The surface covered by the starting nanobody centred on a helix of the NifB/NifX family molybdenum-iron cluster-binding protein and extended onto nearby loops and a strand. It offered a mix of aromatic, aliphatic and charged side chains.

Target sequence: MTRVCVPTAGPGGLEDAVGEHFGRVPTYTIFDSGTRKVEIVGNTSEHAGGSGLPADILSKLNINVLLCRGAGRRALDIFGNNGIEVCIGVDGTAGEAIYAWKAGTLSSASNADACQQHAFHDHTKDET

Starting nanobody: QVQLQESGGGLVQPGGSLRLSCAASGSISSIDAVGWYRQPPGKQREWVATIYKTRGPKYADSVKGRFAISRDNAKNTVYLQMNDLKPEDTAVYYCNAFLNAEDSWGQGTQVTVSS

Numbering ran sequentially along each chain, with no antibody scheme. All structures were computed, and the effect of each swap was inferred from the modelled interface rather than measured.

At the outset, target Tyr99 was surrounded by binder Ala33, Gly35, Tyr37, Thr50, Tyr52, Asn96 and Phe98. The binder's CDR2 loop gathered around target Glu96, while CDR3 reached target Phe31 and Lys102. Each variant was built on, and compared with, the best design up to that point, called the parent sequence.

Binding was evaluated for T50F/F98Y, which was predicted to hurt it severely. Binder Thr50 in CDR2 had rested against target Tyr99, and binder Phe98 in CDR3 against target Ile98, Tyr99 and Lys102. The variant could not be placed reliably on the target. Enlarging both side chains may have crowded the target tyrosine, but neither swap could be blamed individually.

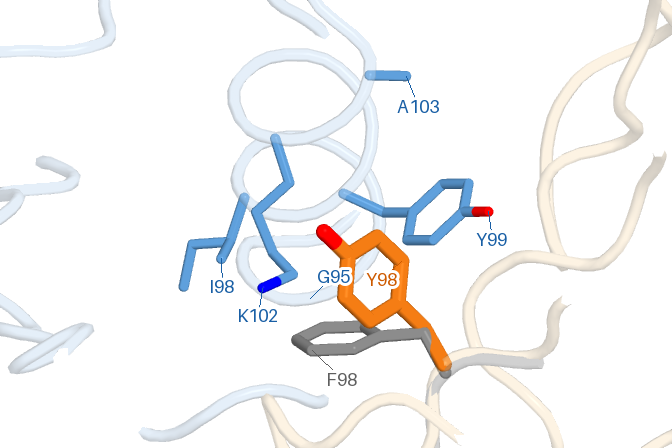
F98Y is shown with the variant laid onto the parent's pose, the old side chain gray, the new one orange and target residues, including Ile98, Tyr99 and Lys102, blue. Only one of the repeated predictions is pictured each time, with dashes for its possible hydrogen bonds; the discussion ignores those that don't recur across predictions.

The bottom line on R55Y/A101K was essentially unaffected predicted binding. In CDR2, the tyrosine kept the arginine's packing against target Asp91, Gly92 and Glu96 but gave up its salt bridge to Asp91. In CDR3, the lysine touched target Val38, whereas the alanine had touched Phe31. Elsewhere, binder Tyr52 lost contact with target Tyr99, and new packing appeared around target Phe120. Gains and losses may have cancelled, and the parent sequence stayed.

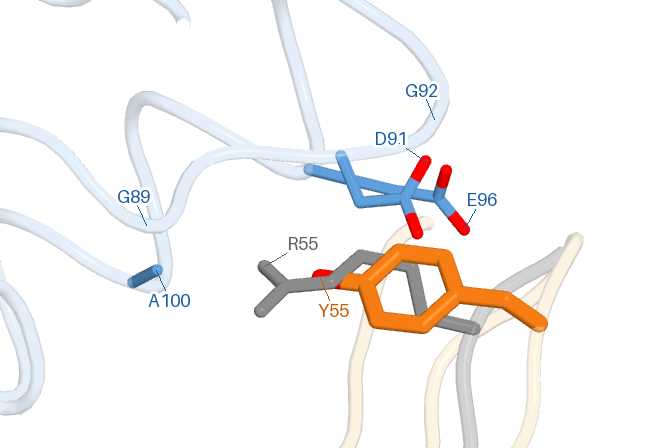
R55Y is shown beside target Asp91, Gly92 and Glu96.

The G35Y variant showed far poorer predicted binding. Binder Gly35 in CDR1 had hydrogen-bonded through its backbone to target Tyr99, and no trustworthy complex emerged with tyrosine in its place. Having no side chain, glycine probably left room for the target's ring to approach the backbone.

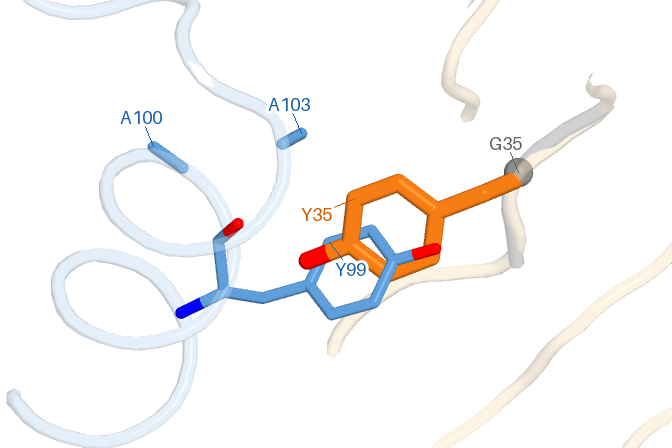
G35Y is overlaid on the parent's pose near target Tyr99, Ala100 and Ala103.

When A33G was evaluated, it helped modelled binding. Binder Ala33 in CDR1 had pressed against target Tyr99, which the glycine only grazed. That tyrosine gained a backbone hydrogen bond with binder Asn96 and lost its hydrogen bond to binder Tyr37. Removing a methyl group may have let the ring settle more comfortably, a reminder that a contact is not always an asset. This variant became the parent sequence.

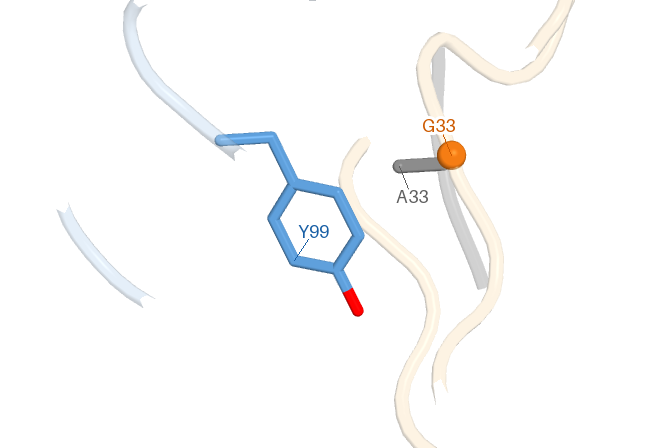
A33G is shown next to target Tyr99.

For D32H/Y52W, the verdict was poorer predicted binding. In CDR1, the histidine added target Leu14 to the aspartate's contact with Gly95. In CDR2, the tryptophan retained the tyrosine's packing against target Glu96, Tyr99 and Ala100, reached Thr105 and hydrogen-bonded to the Glu96 backbone. These added contacts did not explain the decline, and the pair was set aside.

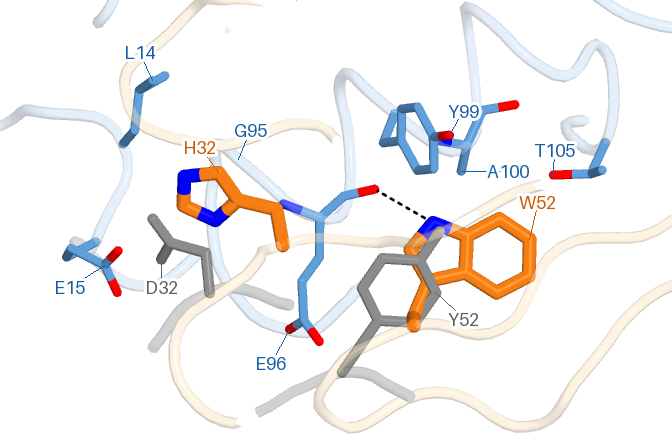
D32H and Y52W are shown with target Leu14, Gly95, Glu96, Tyr99 and Thr105.

The V34P/T50F variant showed much weaker computed binding. Binder Val34 in CDR1 had scarcely met target Tyr99, while binder Thr50 had leaned on it, and the variant had no dependable bound arrangement. Proline removes a backbone hydrogen-bond donor and could have distorted this stretch, while phenylalanine could have been too large. Both variants containing T50F fared badly, but neither isolated it.

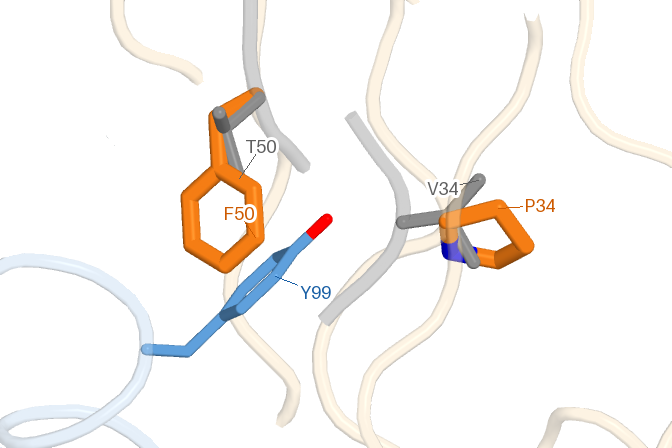
V34P and T50F are superimposed on the parent's pose around target Tyr99.

Binding was next assessed for A101M, which was predicted to weaken it. Binder Ala101 had touched target Phe31, and the longer methionine also reached target Leu14 and Ile98. Meanwhile, binder Asn96 stopped packing against target Tyr99. The wider hydrophobic contact may have come at the cost of shifting CDR3 at the centre of the interface.

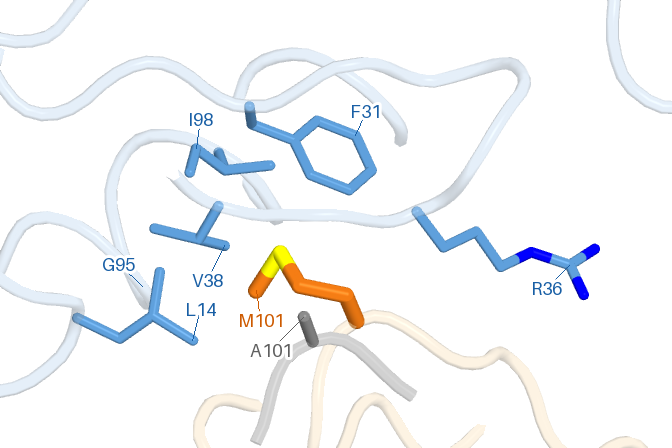
A101M is shown among target Leu14, Phe31 and Ile98.

The bottom line on D103E was little change in predicted binding. Binder Asp103 in CDR3 had formed a salt bridge with target Lys102, and glutamate preserved it while adding some packing against the lysine. With the charge conserved, an extra methylene apparently mattered little. The parent sequence still carried only A33G.

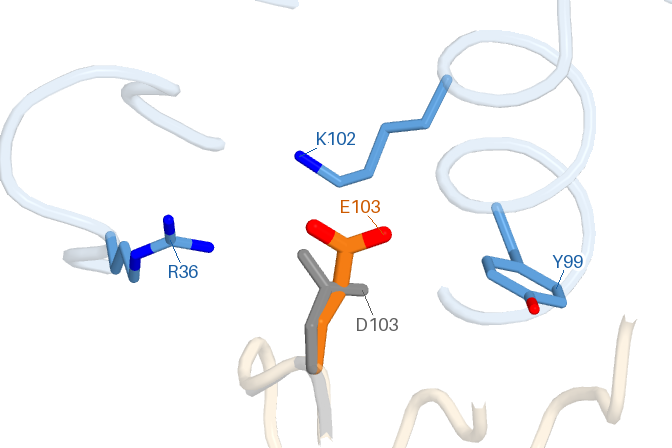
D103E is shown near target Arg36, Tyr99 and Lys102, with the old binder laid onto the new pose.

The D32H/N100G variant showed better predicted binding. Binder His32 lay against target Leu14 as well as Gly95, while position 100 in CDR3 made only glancing contact before and after. Target Arg36 changed salt-bridge partners from binder Glu102 to Asp103, and binder Asn96 and Ala101 lost their packing against target Tyr99 and Phe31, respectively. Histidine may have suited the neighbourhood of target Glu15 better than a negatively charged aspartate, or glycine may have let CDR3 rearrange. Their contributions could not be separated, and both joined the parent sequence.

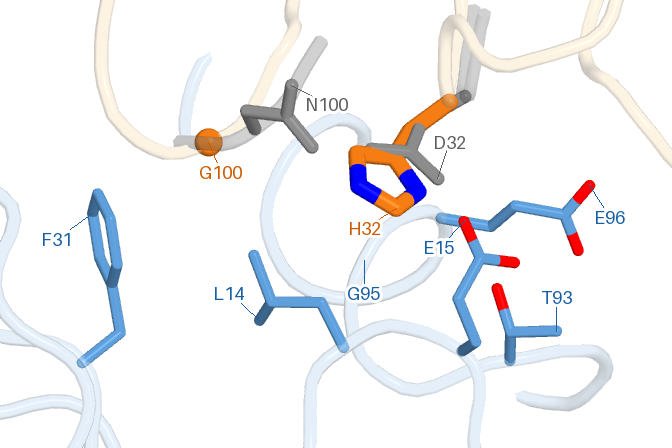
D32H and N100G are shown with target Leu14, Glu15, Phe31 and Gly95.

Binding was evaluated for G100L, which hurt it badly in the prediction. Binder Gly100 had skimmed target Leu14, Phe31 and Arg36, and leucine merely brushed Arg36. The salt bridge from binder Asp103 to that arginine disappeared, as did packing between binder Trp47 and target Ala103. Position 100 thus seemed to act through loop shape, since glycine permits backbone angles that are unfavorable for leucine.

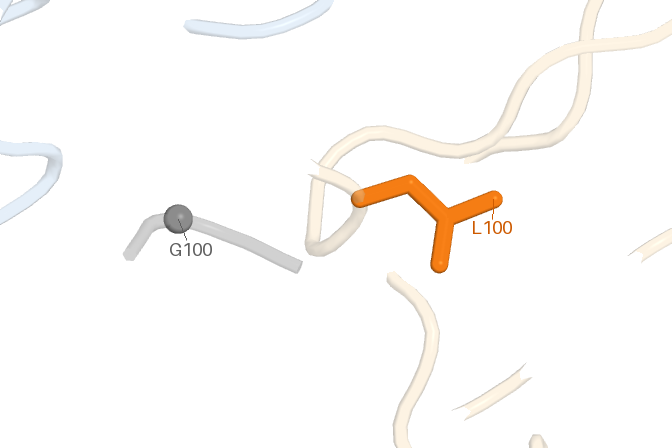
G100L is shown with the old binder laid onto the new pose and no target residue close enough to draw.

For Y52K, the result was far poorer modelled binding. The ring of binder Tyr52 had covered target Glu96, Tyr99 and Ala100, and the lysine variant found no convincing placement. Although lysine could in principle pair with the glutamate, a flexible, charged chain was probably a poor substitute for a flat packing surface.

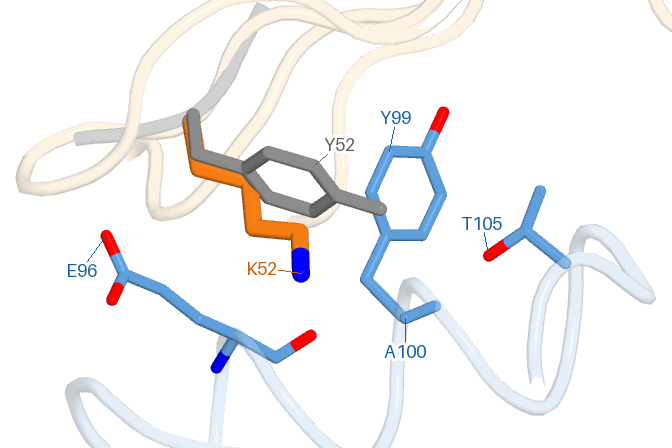
Y52K is laid onto the parent's pose beside target Glu96, Tyr99 and Ala100.

The Y52W variant showed a steep drop in predicted binding. As before, tryptophan kept the tyrosine's partners and added contact with target Thr105 and a hydrogen bond to the backbone of target Glu96. Tested alone, the swap was clearly unfavorable in this parent sequence, although the contacts did not reveal why. It may also have driven the earlier decline of D32H/Y52W.

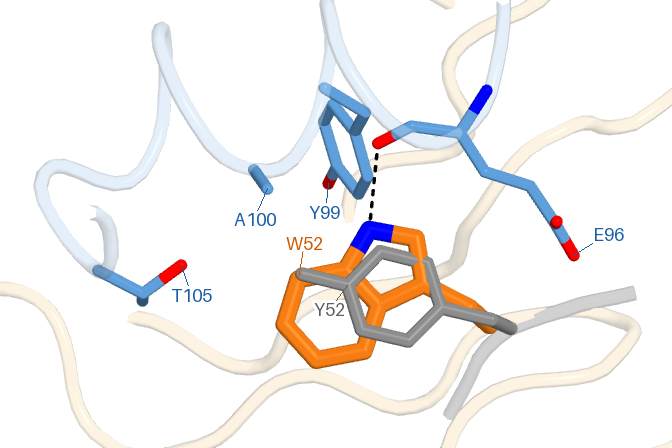
Y52W is shown against target Glu96, Tyr99, Ala100 and Thr105.

On evaluation, D103R greatly hurt computed binding. Binder Asp103 had been paired with target Arg36, and after the charge reversal the binder's position was uncertain. Repulsion from target Arg36 and Lys102 was a plausible cause, consistent with the earlier tolerance of glutamate here.

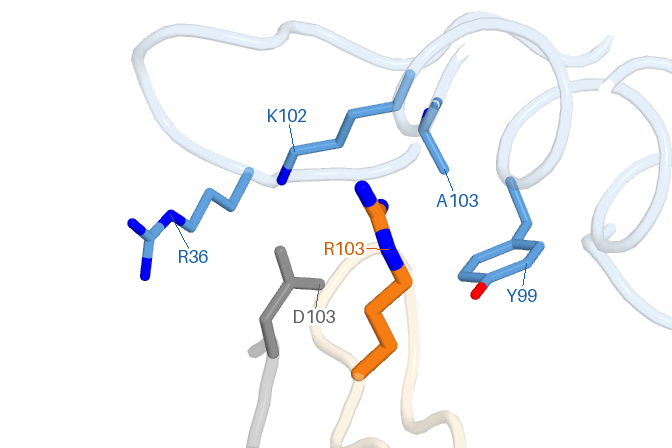
D103R is shown near target Arg36, Tyr99 and Lys102.

The bottom line on Y52S was poorer predicted binding. Serine touched target Glu96 and hydrogen-bonded to it, but lacked the tyrosine's reach to target Tyr99 and Ala100. A polar bond apparently did not repay the lost packing. Taken with lysine and tryptophan, this suggested that the site favored a ring of about tyrosine's size.

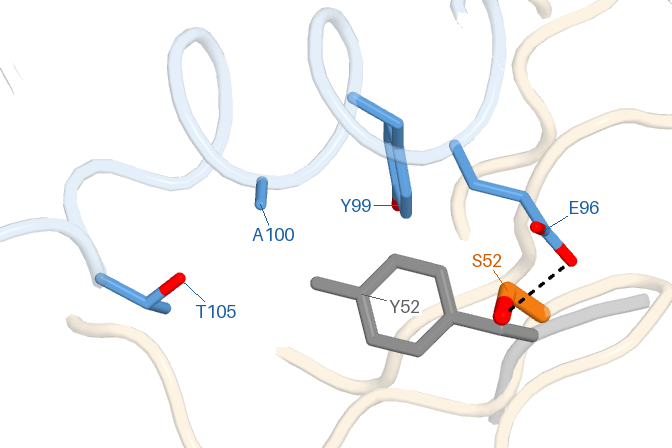
Y52S is shown with target Glu96, Tyr99 and Ala100.

The F98V variant showed much poorer modelled binding. In the parent sequence, binder Phe98 had spanned target Phe31, Gly95, Ile98, Tyr99 and Lys102, and with valine no reliable complex was obtained. Valine is also hydrophobic, but it was probably too short to fill this space between the target's helix and strand.

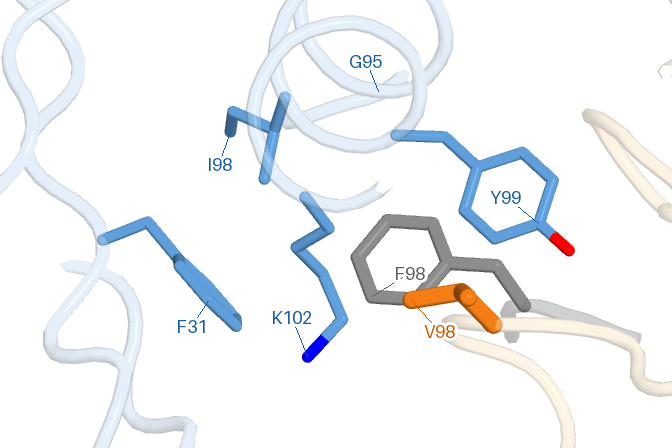
F98V is overlaid on the parent's pose among target Phe31, Gly95, Ile98, Tyr99 and Lys102.

Binding was evaluated for D103W, which was predicted to help it. Where the aspartate had made a salt bridge to target Arg36, the tryptophan nestled against target Phe31, Arg36, Lys102, Phe120 and Thr128. Binder Asn96 gained packing with target Tyr99 and Phe120, as did binder Glu102 with target Arg36, while binder Phe98 lost touch with target Lys102. An indole can lie against both aromatic rings and the long stems of basic residues, which apparently outweighed the lost charge pair. D103W entered the parent sequence.

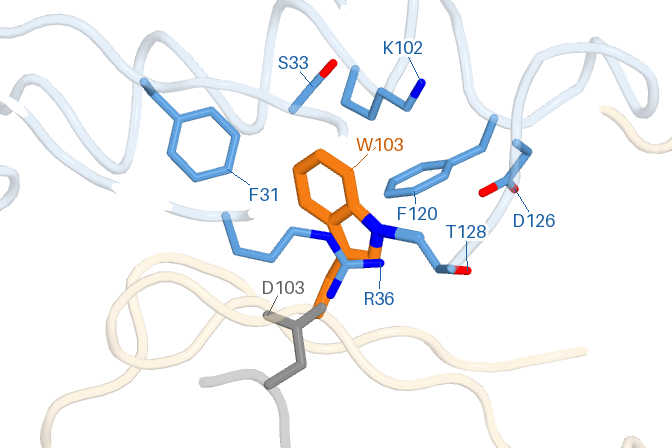
D103W is shown amid target Phe31, Arg36, Lys102, Phe120 and Thr128.

For K58T, the upshot was about the same predicted binding. Neither lysine nor threonine at this CDR2 position made lasting contact with the target, which probably explained the tolerance. Binder Arg55 lost its packing against target Gly92 at little apparent cost, and the swap was not kept.

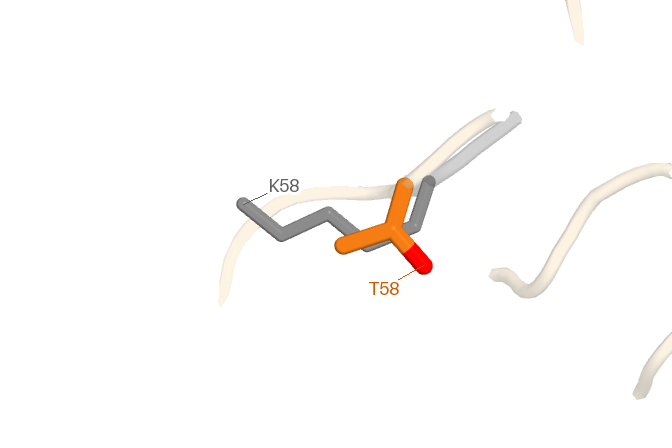
K58T is shown with no target residue near enough to draw.

The Y52W/W103E variant showed far poorer predicted binding. Binder Trp52 kept the tyrosine's packing and again bonded to the backbone of target Glu96. Binder Glu103 formed salt bridges with target Arg36 and Lys102 but surrendered the indole's contacts with target Phe31, Phe120 and Thr128. Packing also shifted around binder Arg55, Phe98 and Glu102. Earlier variants gave grounds to suspect both swaps, though their shares remained unknown, and the parent sequence stood.

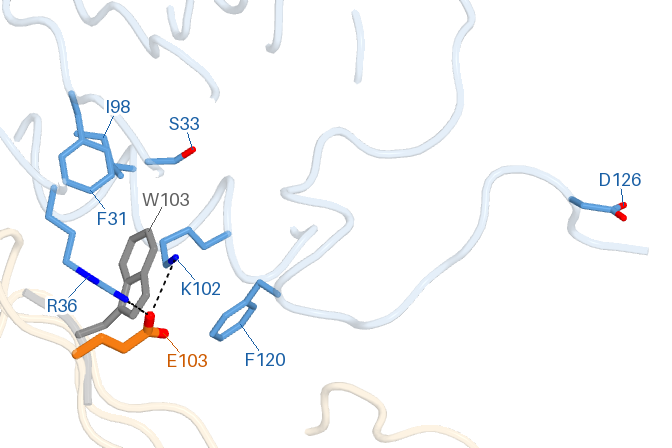
W103E is shown with target Phe31, Arg36, Lys102 and Phe120.

The best design overall was D32H/A33G/N100G/D103W, which was predicted to bind far better than the starting nanobody and had a confidently modelled interface.

Final sequence: QVQLQESGGGLVQPGGSLRLSCAASGSISSIHGVGWYRQPPGKQREWVATIYKTRGPKYADSVKGRFAISRDNAKNTVYLQMNDLKPEDTAVYYCNAFLGAEWSWGQGTQVTVSS

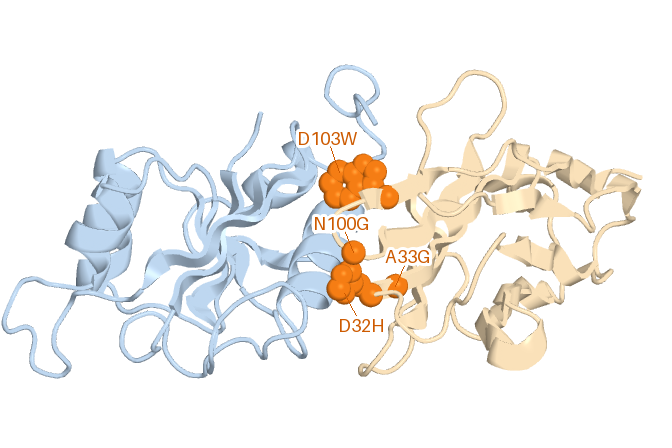
The whole final complex is shown with the target pale blue, the binder pale orange and the side chains that differ from the start as orange spheres.

Overall, the predictions favored a binder that enclosed target Tyr99 without crowding it, with glycines at binder positions 33 and 35, Thr50 alongside and Asn96 supplying hydrogen bonds. They favored aromatic packing from binder Tyr52 and Phe98, and a broad ring at binder position 103 against target Phe31, Arg36, Lys102 and Phe120. Binder His32 and Gly100 were favored as a pair. The best design also used binder Lys53, Thr54 and Arg55 to hydrogen-bond with target Glu96, and paired binder Lys53 and Glu102 with target Glu15 and Arg36, though none of these residues was swapped alone.

On the binder, the predictions argued against tyrosine at 35, leucine at 100, methionine at 101, valine at 98, arginine at 103 and every tested replacement of Tyr52, as well as both pairs containing T50F. Extra contacts alone were a poor guide, and the favored design combined room around the target's central tyrosine with well-fitted aromatic side chains on either side.